Side-chain changes in a minibinder against a Gcp-like protein

The target was a Gcp-like domain-containing protein from Candidatus Uhrbacteria.

Target sequence: MLLFLSAQDINFLEVGLIDVQGQLLSFKKVEVPPEKYLATVSEFLDEQKISADDLTKIIVVSGPGSFTASRLTVTIANSLSFAKNLPIIGIENPDRQNGEALIKKKAQAWIDLSPNKFVSPVYDRPPNITVKK

Starting binder sequence: RKEEFLKYIKDQIKDKKVFELVKENIIEFFKRKGNKVKPKFVKKVAKMKNKEDVIKKFLKVLELLN

Structure prediction before any mutation:
């Protein structure tokens, strides 16, 4: 099973489970403060009655999002990937589609992507009018 | 390999707000898993300043993830 994580809005965590064929198995969008992101992931897995050892890949929305939300979410995903030795894939969601709709539309394509070594966060706002110095 | 990971995560959490949130995520995880989170444990984690020690504790927490 693939674990999906997204927090493009710092006050909401999106978590999902996707089967190996790219079909959405379960999804929640939870209003939580960022200090509870990991606890919320743990609660979601318990509710689904799965172990983190049943996971085969991590999908994380790298952004765009706030600096803090993107970094924290990606840090959780990269660290879980390392701790459980799971392939990780970062995806961007610039249109800010609801995660459930995003998964239903694109998850089959994600299955075949080459894993990242580490996922980097993507932020909402590059500096305006910045030209290479 | 572990050294490369530590360097990468240290950079991701070098911002003070993100670093504190990682520590808070450790604390909140144990509050969810255990009904008895000792105040000494919460205080100990909150006072941690070394990024590598925090990352190592975070990895141990993630190994416990069900």
């Amino acid at each position: 099973m693939l674990l999906f994580l997204s927090a493009q809005d710092i006050n909401f965590l999106e978590v999902g489970l996707i089967d190996v064929q790219g079909q959405l198995l379960s999804f929640k969008k939870v209003e939580v403060p960022p200090e509870k992101y990991l606890a919320t992931v743990s609660e979601f897995l318990d509710e689904q009655k799965i172990s983190a050892d049943d996971l085969t890949k991590i999908i994380v929305v790298s952004g765009p999002g706030s600096f803090t939300a993107s970094r924290l979410t990606v840090t959780i995903a990269n660290s879980l990937s390392f701790a459980k030795n799971l392939p990780i894939i970062g995806i961007e969601n610039p249109d800010r589609q609801n995660g459930e709709a995003l998964i239903k539309k694109k998850a089959q394509a994600w299955i075949d992507l080459s894993p990242n070594k580490f996922v980097s966060p993507v932020y909402d706002r590059p500096p305006n009018i910045t030209v290479k110095k | 390999r572990k050294e490369e990971f530590l360097k990468y995560i240290k950079d991701q959490i070098k911002d003070k707000k993100v670093f504190e949130l990682v520590k808070e995520n450790i604390i909140e995880f144990f509050k969810r898993k255990g009904n008895k989170v000792k105040p000494k444990f919460v205080k100990k984690v909150a006072k941690m300043k070394n990024k590598e020690d925090v990352i190592k504790k975070f990895l141990k927490v993630l190994e416990l993830l069900n």

Every structure and every change in binding described here was predicted by computation, and none was measured.

In trial 1, F29->L/N66->L in the binder strengthened predicted binding. N66, at the binder's C-terminus, had only grazed the target. Leucine there settled against the target's S42, L45, A52 and L80 and formed a backbone hydrogen bond with A52. In the second helix, L29 kept the phenylalanine's contact with target L38 but no longer reached S42. Covering a largely nonpolar patch with L66 was a plausible source of the gain, although the mutations were not tested apart. Both were carried forward, and this design became the reference, the best so far and the basis for further trials.

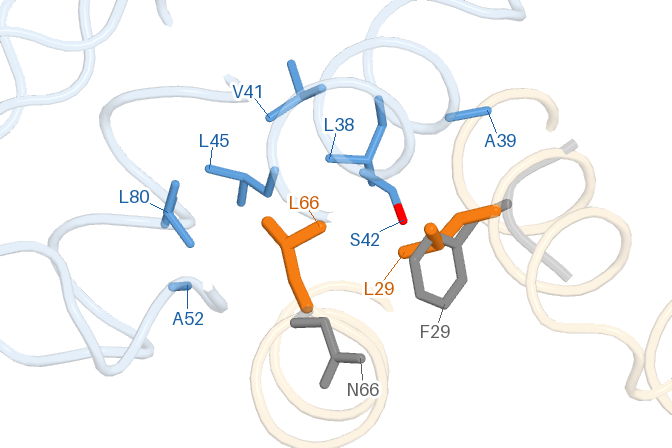
N66->L and F29->L near target L38, S42, L45, A52 and L80, with old side chains in gray, new ones in orange and target residues in blue. These views use one predicted model apiece and draw its polar contacts as dashes; the text follows the consensus of the predictions, so the two can differ.

With R32->Y/L66->N in trial 2, modelled binding fell below that of the reference. Y32, in the second helix, replaced the arginine's salt bridge to target D46 with a hydrogen bond, and N66 withdrew from the patch that leucine had covered. Either loss could have contributed, and the reference stood.

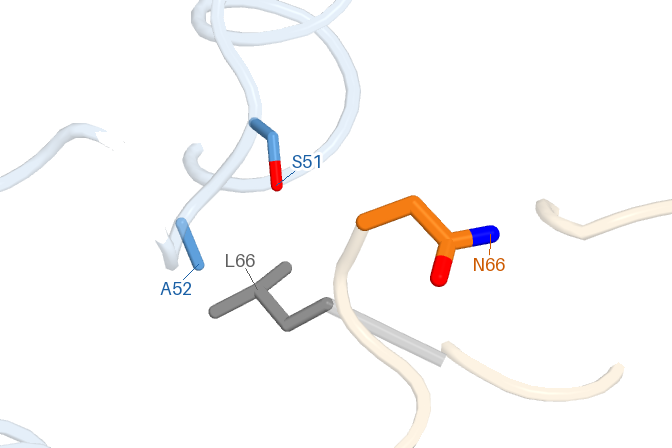
L66->N near target S51 and A52, with the old binder laid onto the new pose.

Predicted affinity was compromised by K2->E/L62->T in trial 3. Binder position 2 still touched target F82 despite its reversed charge. In the fourth helix, L62 had lain against the target's L38, S79, L80 and A83, whereas threonine reached only L80. The shorter, more polar side chain probably left this hydrophobic surface underfilled.

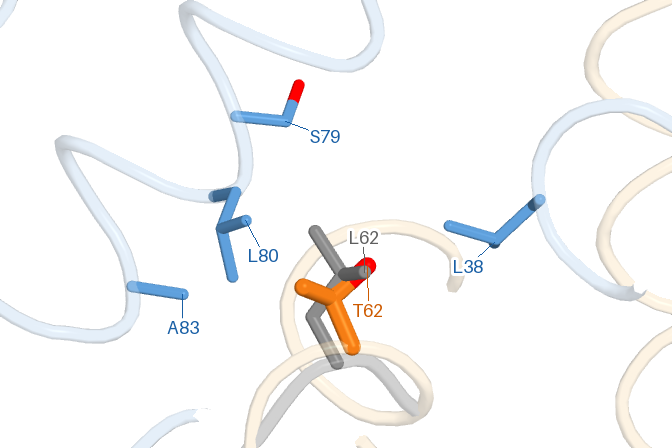
L62->T with target L38, S79, L80 and A83.

Trial 4, Q12->L/L62->I/L66->N, came out about level in the prediction and was not adopted. In the first helix, L12 gave up the glutamine's hydrogen bonds to target T75, N78 and the V119 backbone, and rested on P121 instead. I62 preserved the leucine's contacts. N66 again lost its packing, but the binder's L65 took over the backbone bond to target A52, so gains and losses may have cancelled.

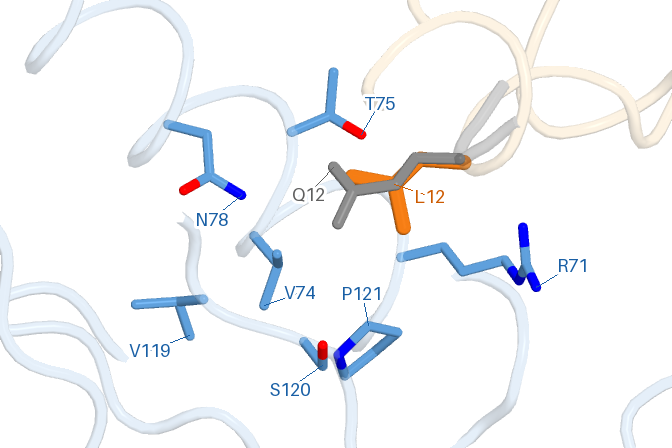
Q12->L among target R71, V74, T75, N78, V119 and P121.

In trial 5, E4->K/E24->P weakened predicted binding. The binder's E4 had formed a salt bridge with target K117 and touched F118. Lysine, carrying the same charge as K117, found no stable partner, and the binder's Y8 lost its hydrogen bonds to target V119 and S120. P24 still touched target E35, but proline lacks the amide hydrogen that a helix needs and may have strained the second helix.

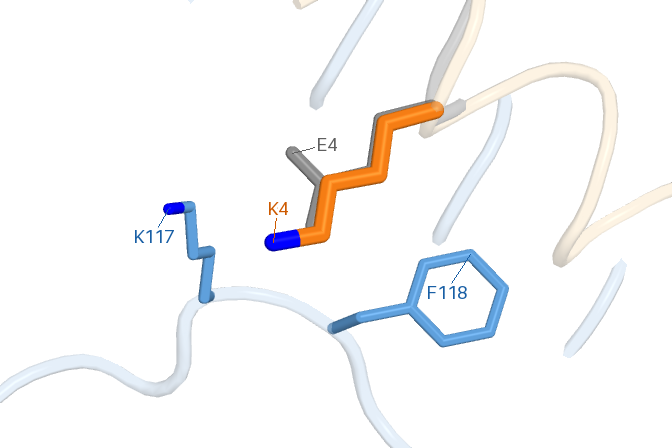
E4->K beside target K117 and F118.

Modelled binding dropped steeply with R1->L/N25->K/L66->A in trial 6. The complex could not be placed with confidence, so only the old contacts offered clues. The binder's R1 had scarcely met the target, but N25, in the second helix, had hydrogen-bonded to the backbone of target P34, Y37 and L38. A long, charged lysine may not have fitted that close approach, and alanine was too short to replace L66.

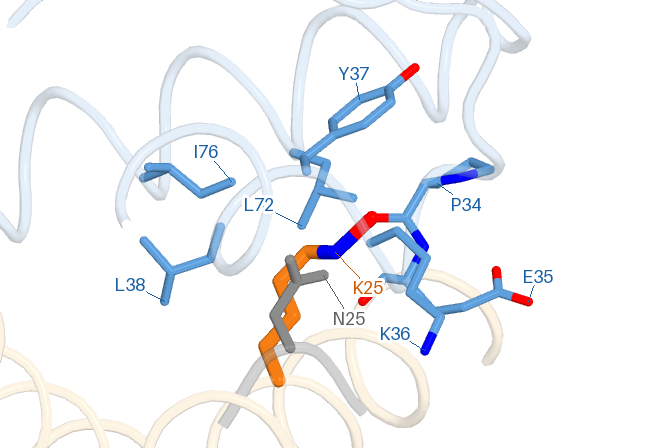
N25->K near target P34, E35, Y37 and L38.

Predicted affinity was essentially unaltered by E4->M/L21->F/E24->M in trial 7. F21, in the second helix, kept the leucine's contacts with target P34, E35 and L72 and added T68, while M24 removed a negative charge from beside target E35. M4 lost the salt bridge to target K117, and the binder's Y8 again lost hydrogen bonds. The opposing changes may have balanced, and the reference was retained.

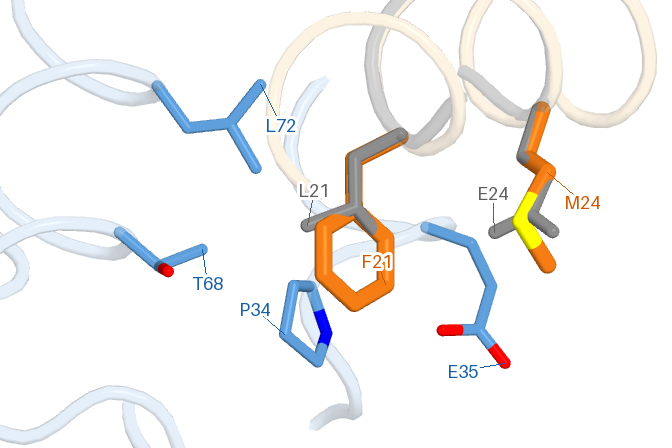
L21->F and E24->M with target P34, E35, T68 and L72.

Trial 8, E24->Y/E28->R/F58->Y, came out below the reference in the prediction. Y24 stayed against target E35, and R28 brought a positive charge close to target K36. In the fourth helix, F58 had rested on the target's L38, I76 and S79, and tyrosine lost I76. Its hydroxyl may have suited this nonpolar site poorly, though the trial did not separate that effect from the others.

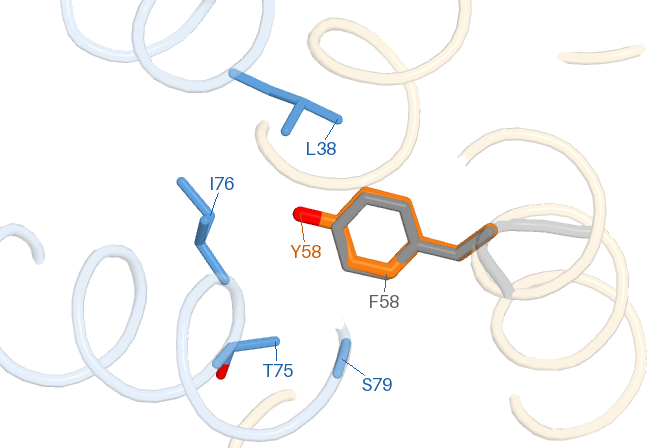
F58->Y near target L38, I76 and S79.

In trial 9, I9->N/K33->R/L59->A weakened predicted binding. N9 gained a hydrogen bond to target N78, but the binder's Q12 lost its own bonds to T75, N78 and V119. R33 kept the salt bridge to target D46 and added a bond to S42. A59, in the fourth helix, retained target F82 but fell short of S79 and A83. The new polar contacts apparently did not repay what was lost.

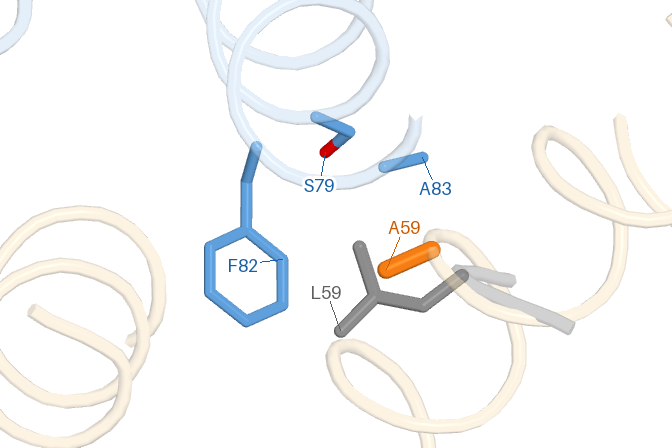
L59->A with target S79, F82 and A83.

Modelled binding moved neither up nor down appreciably with D11->N/E63->A in trial 10. Binder positions 11 and 63 kept their hydrogen bonds to target R71 and K84, respectively, and A63 merely lost contact with A83. Both bonds came from the binder's backbone, which probably explained why the side chains mattered little.

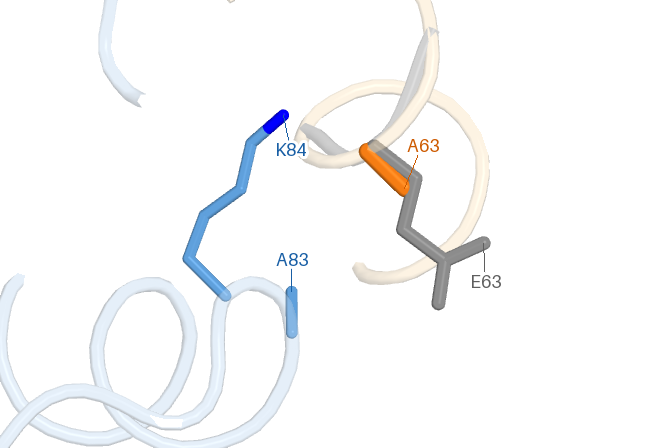
E63->A beside target A83 and K84.

Predicted affinity was severely compromised by V18->N/N25->K/R32->D in trial 11, and no reliable complex emerged. The binder's V18 had lain against target T68 and R71, and aspartate at position 32 would have set a negative charge near target E43 and D46. Lysine at position 25 was shared with trial 6, which made it a suspect in both collapses without proving it responsible.

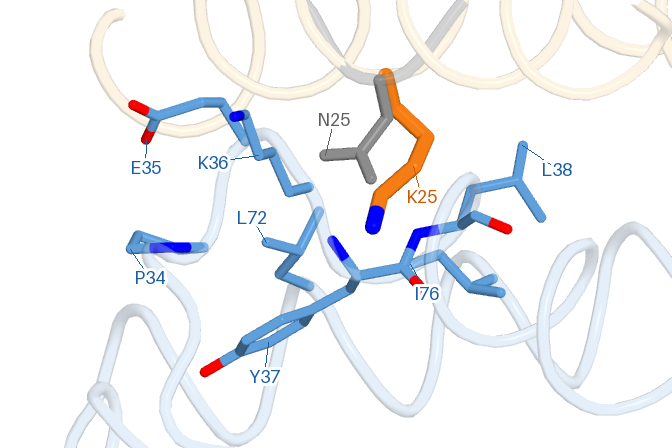
N25->K near target P34, Y37 and L38, with the variant laid onto the earlier design's pose.

Trial 12, K2->R/L66->A, registered a decline in predicted binding. R2 touched target F82 just as lysine had. A66, however, lost the leucine's packing and its backbone bond to target A52, and only skimmed the surface. Since the other mutation was conservative, the result pointed to the value of a large nonpolar side chain at the binder's end.

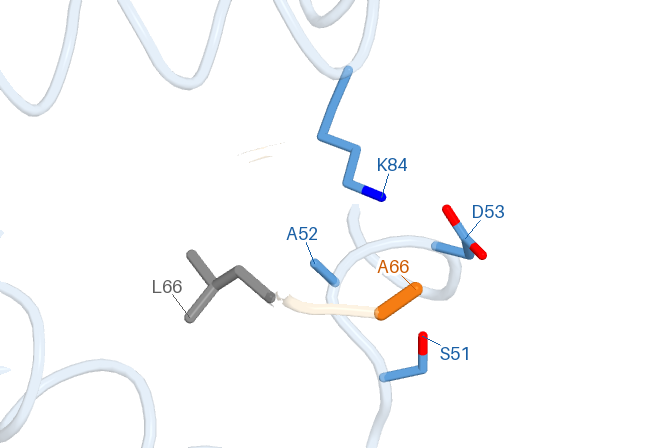
L66->A near target S51, A52, D53 and K84, with the old binder laid onto the new pose.

In trial 13, E4->V/E24->N/R32->Q left predicted binding much as it was. V4 kept contact with target F118 without the K117 salt bridge, and N24 removed a like charge from beside target E35. Q32 hydrogen-bonded to target S42 and D46, suggesting that a neutral polar side chain could stand in for arginine. The reference was unchanged.

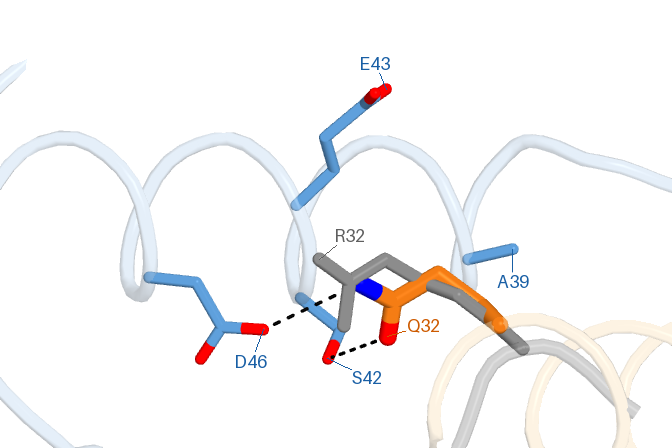
R32->Q with target A39, S42, E43 and D46.

Modelled binding moved downward with K2->I/L29->W/F58->L in trial 14. I2 remained on target F82. L58 kept target S79 but lost L38 and I76. W29 stayed on L38 and hydrogen-bonded to S42, while the binder's L62 lost L38 and its L66 lost S42. The bulky indole may have crowded these neighbours, and the smaller residue at position 58 may have added to the cost.

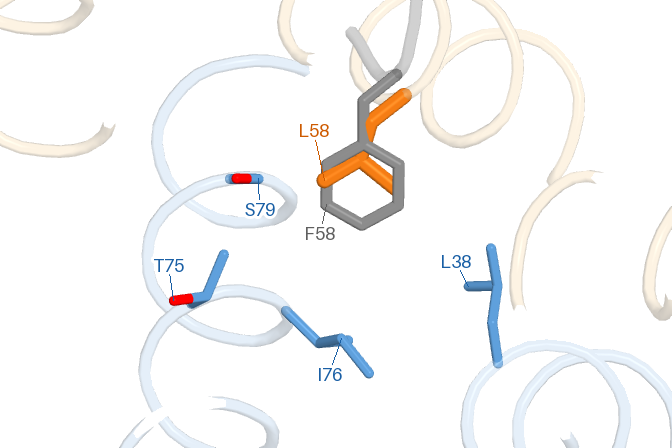
F58->L near target L38, I76 and S79.

Predicted affinity was about unaltered by Y8->H/E28->I in trial 15. H8 kept target F118 but lost the tyrosine's hydrogen bonds to V119 and S120, and the binder's E4 and F5 also lost contacts with this target loop. I28 lay against target E35 and K36. The contacts did not explain why so much loss was tolerated.

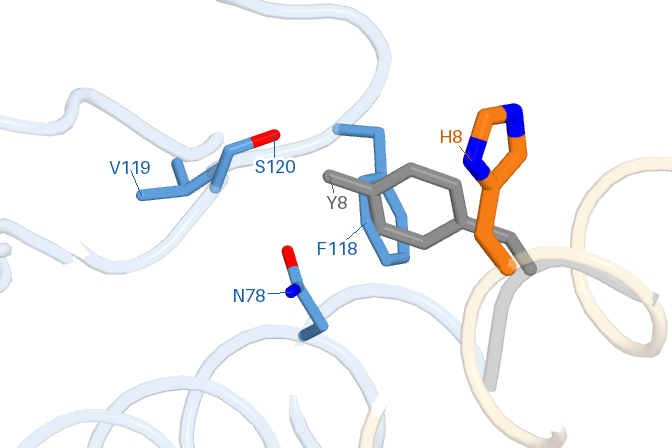
Y8->H beside target F118, V119 and S120.

Trial 16, K2->Y/D11->Q/N25->L, registered no clear change in predicted binding. Y2 and Q11 preserved the existing contacts with target F82 and R71. L25 surrendered the asparagine's hydrogen bonds to the target backbone, but kept E35 and L38 and reached L72 and I76. Hydrophobic packing could apparently replace the polar bonds, so the earlier trouble with lysine more likely reflected its charge or length.

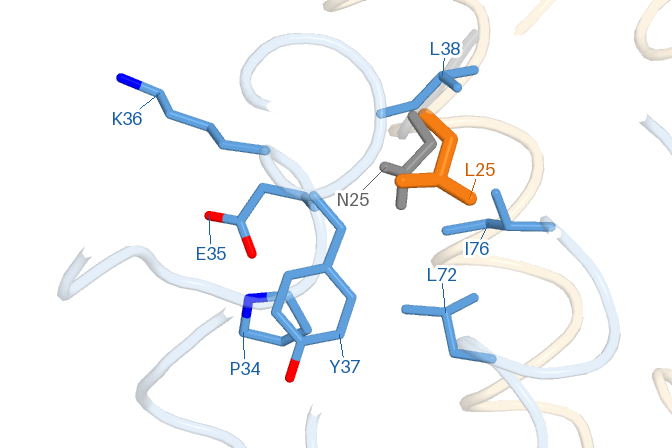
N25->L among target P34, E35, Y37, L38, L72 and I76.

In trial 17, E28->R/F58->L left predicted binding roughly where it was. R28 again approached the like-charged target K36 but also touched E35, and L58 again lost target L38 and I76. Tolerance of this pair suggested that the declines in trials 8 and 14 depended on the other mutations present.

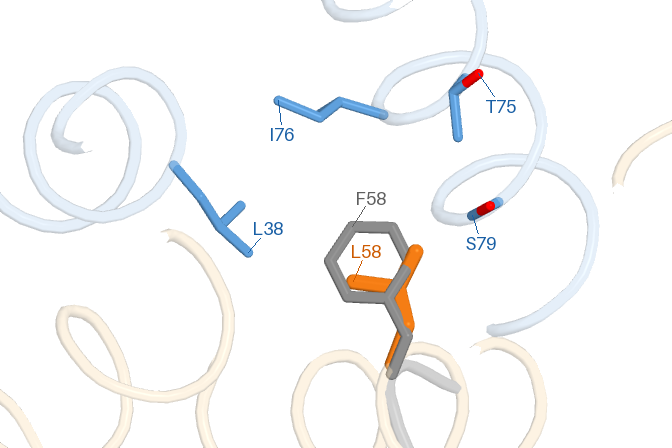
F58->L with target L38, T75, I76 and S79.

Modelled binding moved upward with R1->S/Q12->L/R32->Y in trial 18. S1, like the arginine, hardly met the target. L12 kept its backbone bond to target R71 and exchanged the glutamine's side-chain hydrogen bonds for packing on V74 and P121, nonpolar partners well suited to leucine. Y32 lay along target S42, E43 and D46 and hydrogen-bonded to D46, while the binder's K33 kept its salt bridge there and gained a bond to S42. L12 and Y32 had each appeared without a net gain alongside L66->N, so retaining L66 may have let their benefit show, though no single mutation could be credited. All three were carried into the new reference.

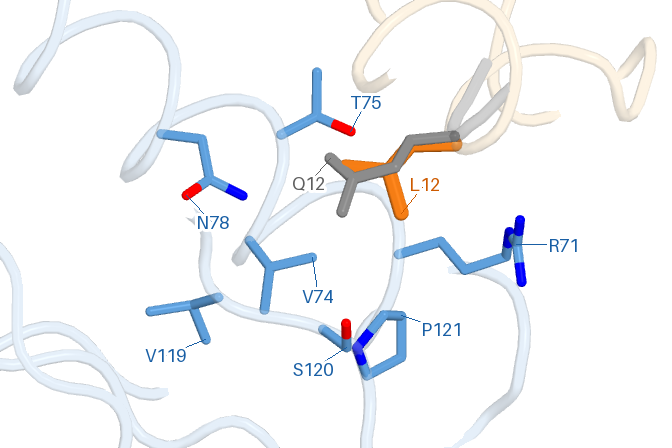
Q12->L with target R71, V74, T75, N78 and P121.

Predicted affinity was largely unaltered by E4->Q/K17->D in trial 19. Q4 replaced the salt bridge to target K117 with a hydrogen bond and stayed on F118, while D17, in the second helix, nearly lost touch with target T68. Neither original charge appeared essential, and the mutations were not kept.

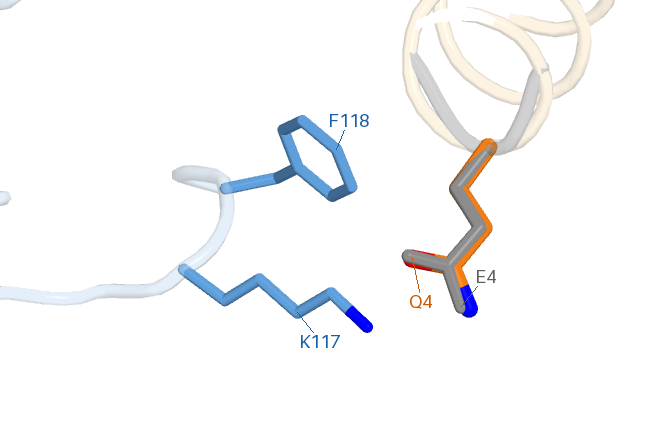
E4->Q beside target K117 and F118.

The best design overall was that of trial 18, which carried R1->S/Q12->L/F29->L/R32->Y/N66->L relative to the start. It was predicted to bind far better than the starting design, with a confidently modelled interface.

Final binder sequence: SKEEFLKYIKDLIKDKKVFELVKENIIELFKYKGNKVKPKFVKKVAKMKNKEDVIKKFLKVLELLL

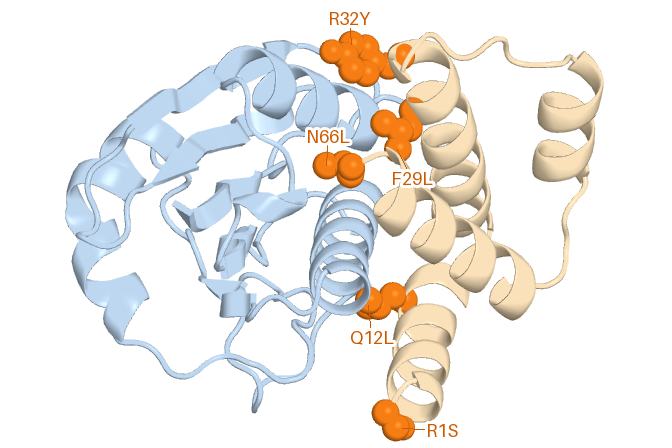
The whole final complex, with the target in pale blue, the binder in pale orange and the side chains that differ from the start as orange spheres.

The predictions favored a binder that covered the target's nonpolar surface around L38, A52, S79, L80 and A83 with substantial hydrophobic side chains: leucine at binder positions 59 and 66, and leucine or isoleucine at 62. Phenylalanine or leucine served at 58, and leucine at 29. Across the interface, the best design placed L12 against target V74 and P121, and F5 and Y8 on target F118, although histidine was tolerated at 8. Binder position 25 accepted asparagine for bonding to the target backbone or leucine for packing. Near target D46, the predictions favored a hydrogen-bond donor at binder position 32, tyrosine in the best design, with K33 supplying the positive charge. Binder positions 2, 11, 28 and 63 appeared permissive, and position 4 accepted neutral residues.

The changes to avoid, each seen only in combination with others, were chiefly lysine at binder position 25 and small or polar replacements at 59, 62 and 66. The predictions also argued for caution with proline at 24, tryptophan at 29, tyrosine at 58, lysine at 4 facing target K117, and aspartate at 32 facing target D46.